A tryptophan on a helix of the target, a bacterial DUF6876 domain-containing protein, offers a partner both a broad aromatic face and a hydrogen-bond donor. It belongs to a site built from helices, strands and loops, which a 92-residue minibinder approaches mainly with its second helix. The structures and binding outcomes described here come from computational prediction, and none has been measured.

Target sequence: MKGHKMHLEIQDLSQFTGTQYWYKNSLFPGYTYTDGVKYVATQANAYWLMDAILSHQLIPKVKRELFQQWTLTLTENSAAVLVCDDGNDNVVMQIHIAFTDFPLSEIKMYLTNKVLLLPSEY

Starting binder sequence: MDDDDDDDEDLEDEDLSKLLKKVRKGLKKFLKENGDGDKDRAIARYLLIMFDVLENIREEFIEDNDDETEEMRKLFRKLLKRYRRKGERYAA

The predicted pose of the binder on its target:
Amino acid sequence: MKGHKMHLEIQDLSQFTGTQYWYKNSLFPGYTYTDGVKYVATQANAYWLMDAILSHQLIPKVKRELFQQWTLTLTENSAAVLVCDDGNDNVVMQIHIAFTDFPLSEIKMYLTNKVLLLPSEY
Amino acid sequence: MDDDDDDDEDLEDEDLSKLLKKVRKGLKKFLKENGDGDKDRAIARYLLIMFDVLENIREEFIEDNDDETEEMRKLFRKLLKRYRRKGERYAA
Repeated sequence: MKGHKMHLEIQDLSQFTGTQYWYKNSLFPGYTYTDGVKYVATQANAYWLMDAILSHQLIPKVKRELFQQWTLTLTENSAAVLVCDDGNDNVVMQIHIAFTDFPLSEIKMYLTNKVLLLPSEY
Repeated sequence: MDDDDDDDEDLEDEDLSKLLKKVRKGLKKFLKENGDGDKDRAIARYLLIMFDVLENIREEFIEDNDDETEEMRKLFRKLLKRYRRKGERYAA
């Protein structure tokens, strides 16, 4: 099978329509993540994305948003932009990522009730 | 140089920015010189991203919040411990 190397396709995410388990984040144990987020993190070597999102909860204007949509979008030269919005097109924060080998051009994650999840699991 | 950064407060406030720059420079050099292994590149890339994230968060604090700054220092120390362990192993 193709599981021995980084591999992630967008259609693989649609299988996650809910979660069976909630996993505690090791850097920020007050937060958990779903089966879908764990799949992305392991298949794309993307625990950095989870940890980056959760690190920004140190910022009060981010933490006070009860529903957060985080969008990673790849740009030129292996760079990316990570944007937090409130789910109503109001940008709360934008972060530039200098380097990533993330395999998809775009991915969204939701953070609500201290749970990080995929939109398909919402 | 010790794992007990929490017991030594001399470096914390303004030295955090200097440490972030030093660690980021070292990670970039490591990736340029030793980046053939997938595991080594994944770890170094993770740390570079996280240190960039820490610098961005530090810049977002327009007005000091001592509790928020302390949480940033704790996160930085956790990441620095990961870097020291990997850097020492691959530099040998």

Each mutant is compared with the parent sequence, the best design up to that point.

## Mutant 1: I49->L

Binder I49, on helix 2, rests against that tryptophan, W48, and against target I97. The I49->L mutant looks like a worse predicted binder than the parent sequence. No reliable binding arrangement emerges. Leucine is equally hydrophobic but branches farther from the backbone, so shape may be the difficulty.

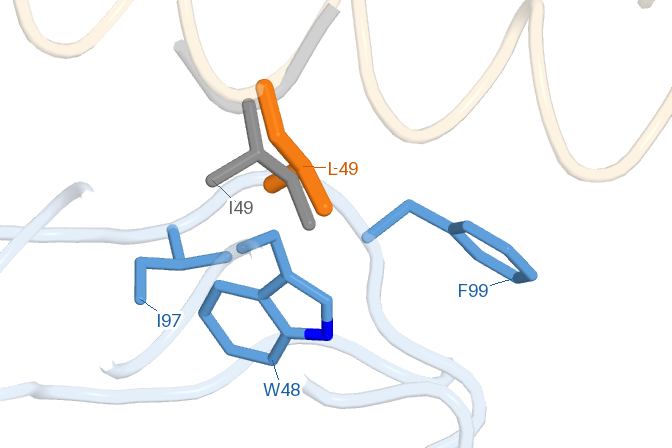
I49->L beside target W48, I97 and F99, with the old side chain gray, the new one orange and target residues blue. Each close-up shows one of several predicted models, with close polar atoms joined by dashes; only those that persist from model to model count as bonds in the text.

## Mutant 2: Y46->A

Binder Y46 lies against target W48 and D51 and hydrogen-bonds to the latter. Y46->A is expected to lower affinity. Alanine only grazes W48, and the binder shifts, bringing its R82 and Y83 to target D51. These substitutes apparently cannot replace a ring and hydroxyl that serve both target residues together.

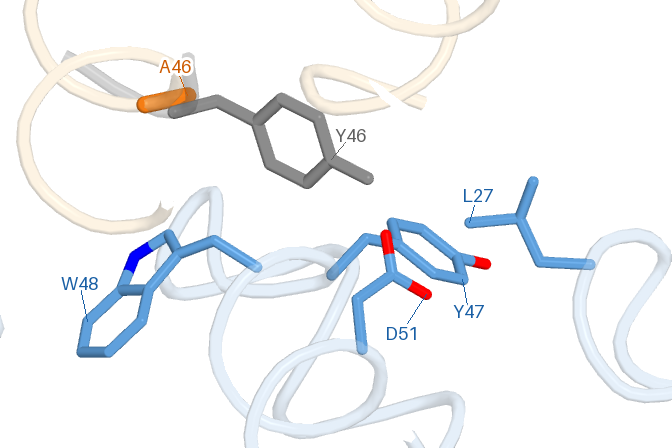
Y46->A with target L27, Y47, W48 and D51.

## Mutant 3: F61->L

Binder F61 leans on target I59. The predicted effect of F61->L is neutral, and the parent sequence stays. Leucine merely brushes target L58, I59 and P60, which suggests that the aromatic ring contributes little.

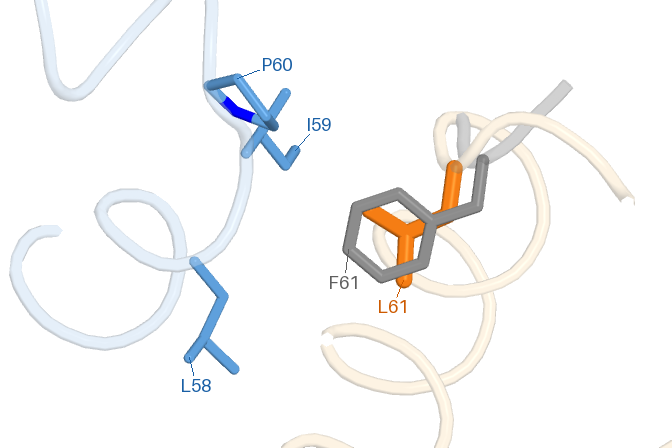
F61->L with target L58, I59 and P60.

## Mutant 4: M50->H

Binder M50 packs against target D51 and A52. The M50->H mutant is modelled as a far worse binder, with no dependable placement on the target. A rigid, polar ring probably cannot settle where flexible methionine fits against the target's helix.

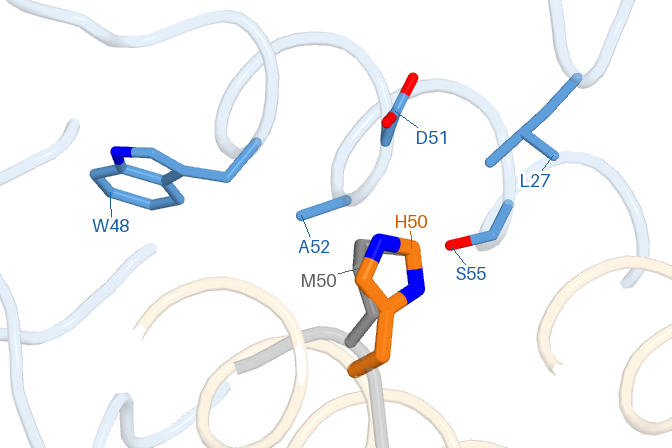
M50->H with target W48, D51, A52 and S55.

## Mutant 5: A42->I

Binder A42, on helix 2, has no lasting contact with the target. A42->I is expected to raise affinity and joins the parent sequence. Isoleucine reaches target N45, although binder F61 loses touch with target I59. The larger side chain plausibly extends the packed surface.

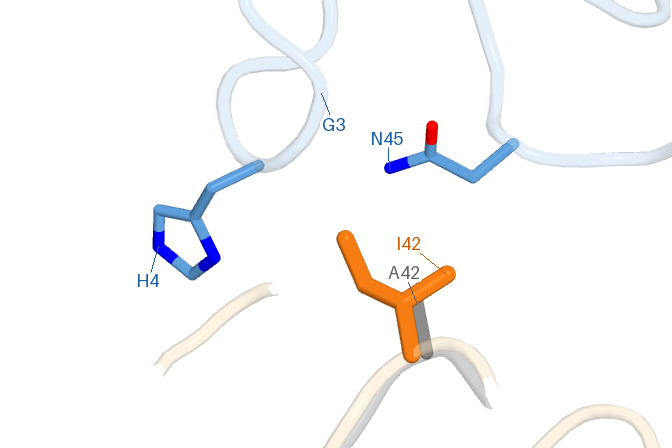
A42->I with target G3, H4 and N45.

## Mutant 6: I57->K

Binder I57 nestles against target S55, H56 and I59. For I57->K, the prediction is strongly unfavorable. The complex has no convincing arrangement, perhaps because a long, charged side chain replaces a compact, closely fitted hydrophobic one.

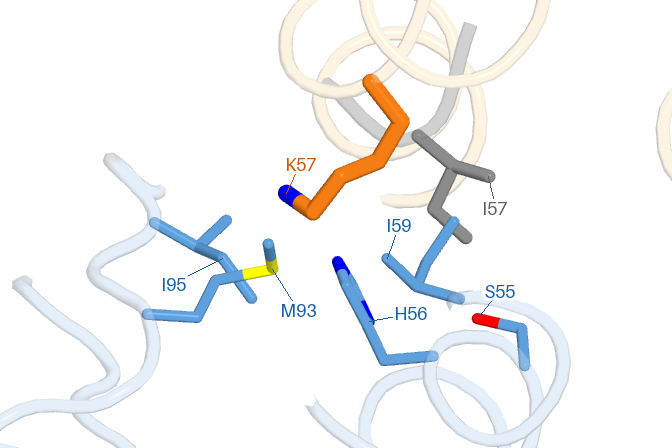
I57->K with target S55, H56 and I59.

## Mutant 7: F76->R

Binder F76, on helix 3, covers target L58. The F76->R mutant looks like a much weaker binder in the prediction. Arginine finds no steady partner, and the binder moves. Helix 2 gains polar contacts, but binder M72, L79 and R82 leave target K63, F28 and L27, respectively. The phenylalanine probably helps seat the whole of helix 3.

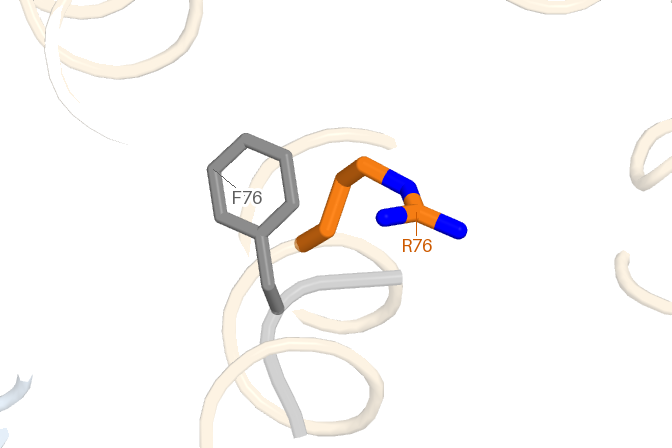
F76->R, with the old binder overlaid on the new pose and no target residue near enough to draw.

## Mutant 8: N56->F

Binder N56 hydrogen-bonds to target H56 and touches target I95. N56->F is expected to weaken binding. The ring packs against target M93 and I95, but the hydrogen bond disappears, as does the salt bridge from binder E60 to target K61. Added hydrophobic contact seems a poor exchange for a small polar partner to the histidine.

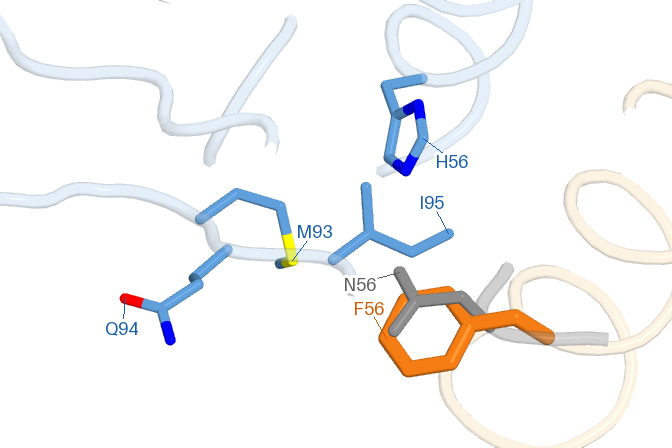
N56->F with target H56, M93 and I95.

## Mutant 9: I49->Q

Binder I49 sits against target W48 and I97. The computed effect of I49->Q is favorable, and the mutation is kept. Glutamine both packs against and hydrogen-bonds to target W48 and T100. Nearby, binder R45 pairs with target D101, while binder D52 meets target I97 and bonds to the backbone of target A98. A position that looked hydrophobic apparently rewards an amide, whose bonds neither isoleucine nor leucine can supply.

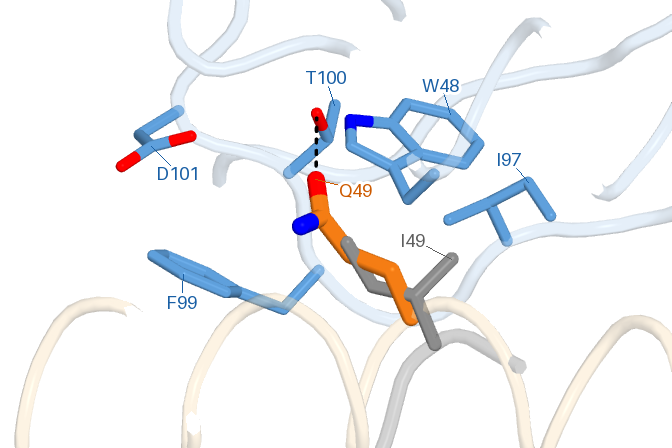
I49->Q with target W48, I97 and T100.

## Mutant 10: D15->I

Binder D15, on helix 1, makes no steady target contact. The D15->I mutant is predicted to bind less well than the parent sequence. Isoleucine also stays clear of the target. Elsewhere, binder L75 leaves target L58 and binder R45 packs against target D101, but these changes offer no clear explanation.

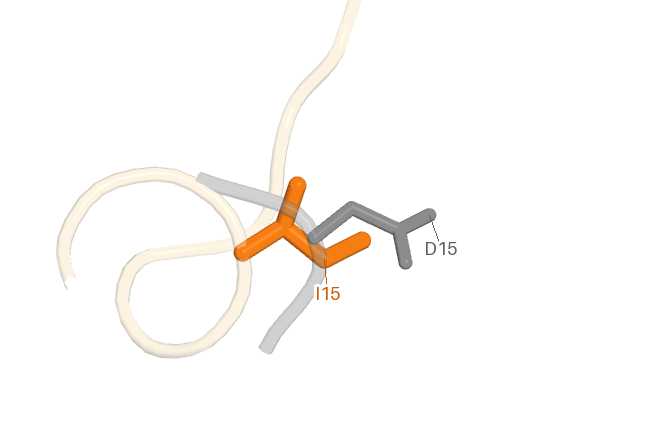
D15->I, with no target residue close enough to draw.

## Mutant 11: I57->L

Binder I57 contacts target S55, H56 and I59. I57->L is expected to reduce affinity. Leucine keeps the same neighbors, yet binder F76 comes away from target L58. With the lysine result, this suggests that the position needs isoleucine's particular shape as well as its hydrophobicity.

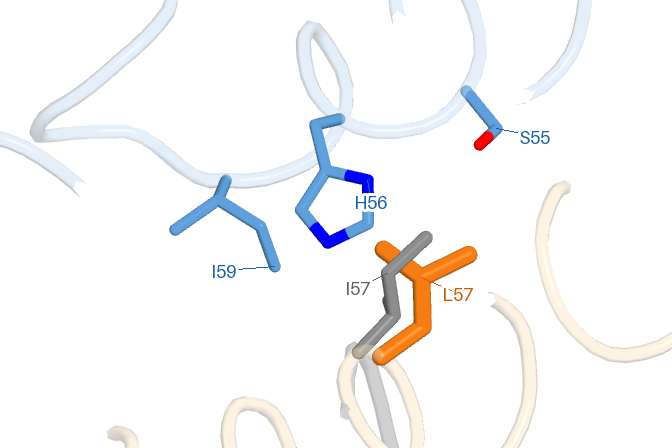
I57->L with target S55, H56 and I59.

## Mutant 12: G87->W

Binder G87, on helix 3, has no regular partner on the target. The prediction for G87->W is unfavorable. Tryptophan finds none either, but the binder shifts: its D52 loses target I97 and A98, and its N56 trades target H56 for the backbone of target H96. The added bulk may act indirectly, through the binder's own packing.

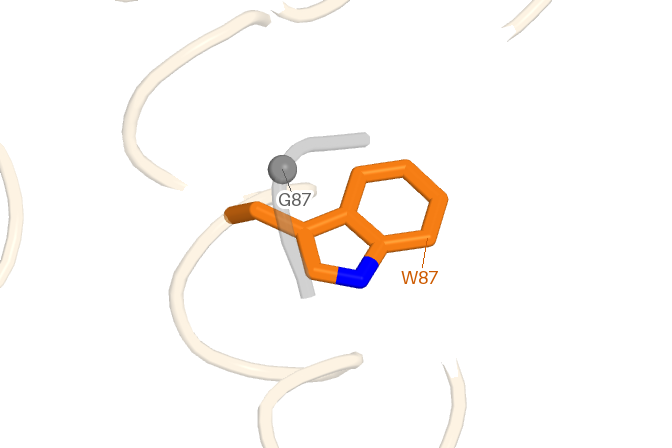
G87->W, with no target residue within drawing range.

## Mutant 13: E60->Q

Binder E60 lies against target I59 and M93 and forms a salt bridge with target K61. The E60->Q mutant looks like a better predicted binder and becomes the parent sequence. Glutamine keeps the packing without the salt bridge, and binder R45 adds packing against target D101. A neutral amide may be cheaper than a carboxylate to shield from water beside these hydrophobic residues.

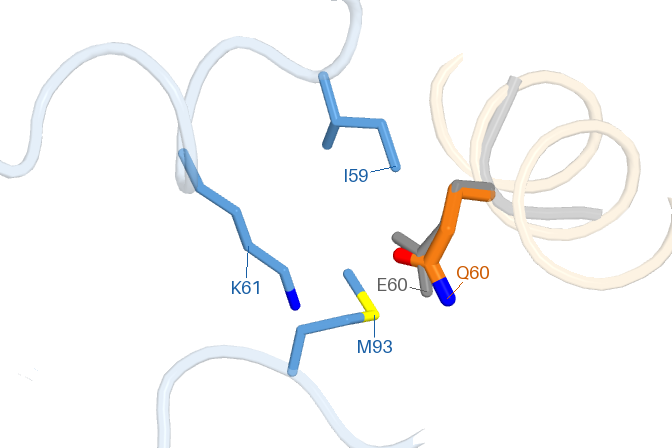
E60->Q with target I59, K61 and M93.

## Mutant 14: I57->L

In the parent sequence now carrying Q60, binder I57 still touches target S55, H56 and I59. Here I57->L is expected to lower affinity sharply. Leucine retains those partners and binder I42 reaches target H4, but binder L48, M50 and F61 lose target F99, A52 and L58, respectively. A small change in branching seems to disturb packing along helix 2.

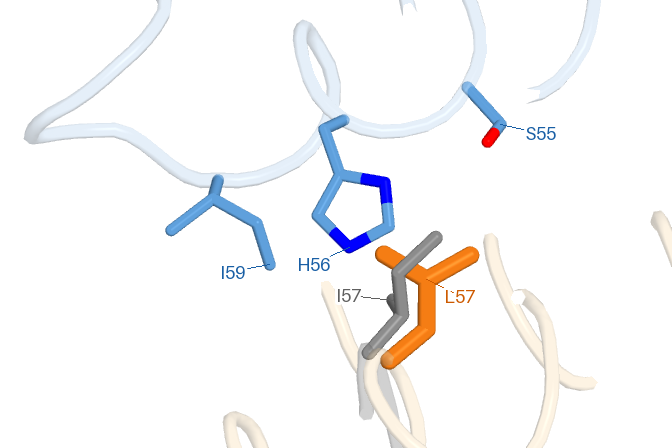
I57->L in the Q60 background, with target S55, H56 and I59.

## Mutant 15: G87->W

The mutation of binder G87, which lacks steady target contact, is repeated with Q60 present. G87->W is computed to be unfavorable. Tryptophan again has no lasting partner, and the only new contact joins binder Q49 to target F99. The interface does not account for the loss.

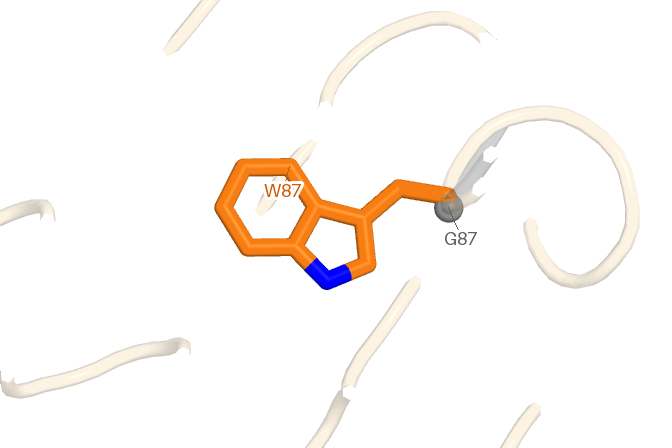
G87->W in the Q60 background, with no target residue near enough to show.

## Mutant 16: D15->I

Binder D15 remains away from the interface in this parent sequence. The D15->I mutant looks like a far worse predicted binder. Isoleucine gains no target contact, so the cause is unclear; replacing a charge with a hydrophobic group might unsettle the binder itself.

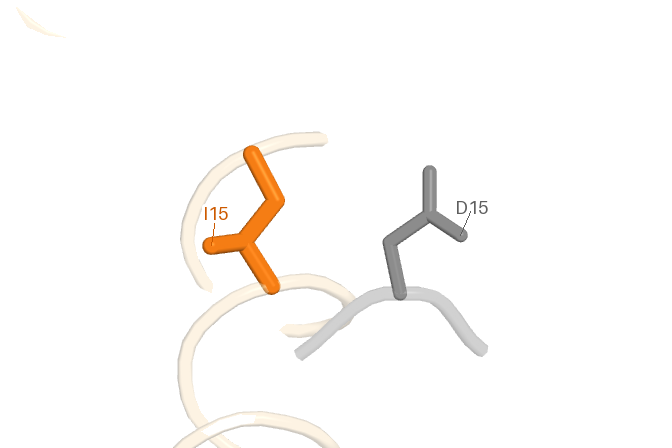
D15->I in the Q60 background, with no target residue close enough to show.

## The best design and its site

The best design carries A42->I, I49->Q and E60->Q. It is predicted to bind far better than the starting sequence, with a confidently modelled interface.

Final binder sequence: MDDDDDDDEDLEDEDLSKLLKKVRKGLKKFLKENGDGDKDRIIARYLLQMFDVLENIREQFIEDNDDETEEMRKLFRKLLKRYRRKGERYAA

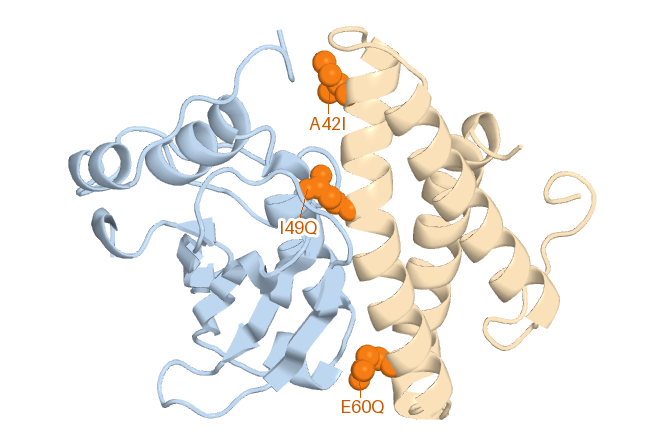
The final complex, with the target pale blue, the binder pale orange and side chains that differ from the start as orange spheres.

The predictions favor a second helix that combines close packing with well-placed polar groups. Around target W48 and D51, they favor binder Y46 for its ring and hydroxyl, flexible M50, and the amide of Q49, which also reaches target T100. Binder R45 and D52 secure the neighboring loop at target D101 and A98. Isoleucine is preferred to alanine at binder position 42, although its contact with target N45 does not persist in the final model.

Farther along, the favored binder residues are polar N56 against target H56, isoleucine specifically at 57, and neutral Q60 against target I59 and M93. Position 61 tolerates leucine. Helix 3 supplies hydrophobic cover, with binder M72, L75 and F76 on target L58 and binder L79 on target L27 and F28.

The predictions disfavor positive charge at binder positions 57 and 76, leucine at 49 or 57, histidine at 50, phenylalanine at 56 and loss of the tyrosine at 46. They also count against large hydrophobic side chains at binder positions 15 and 87, where the modelled affinity falls without any steady contact with the target.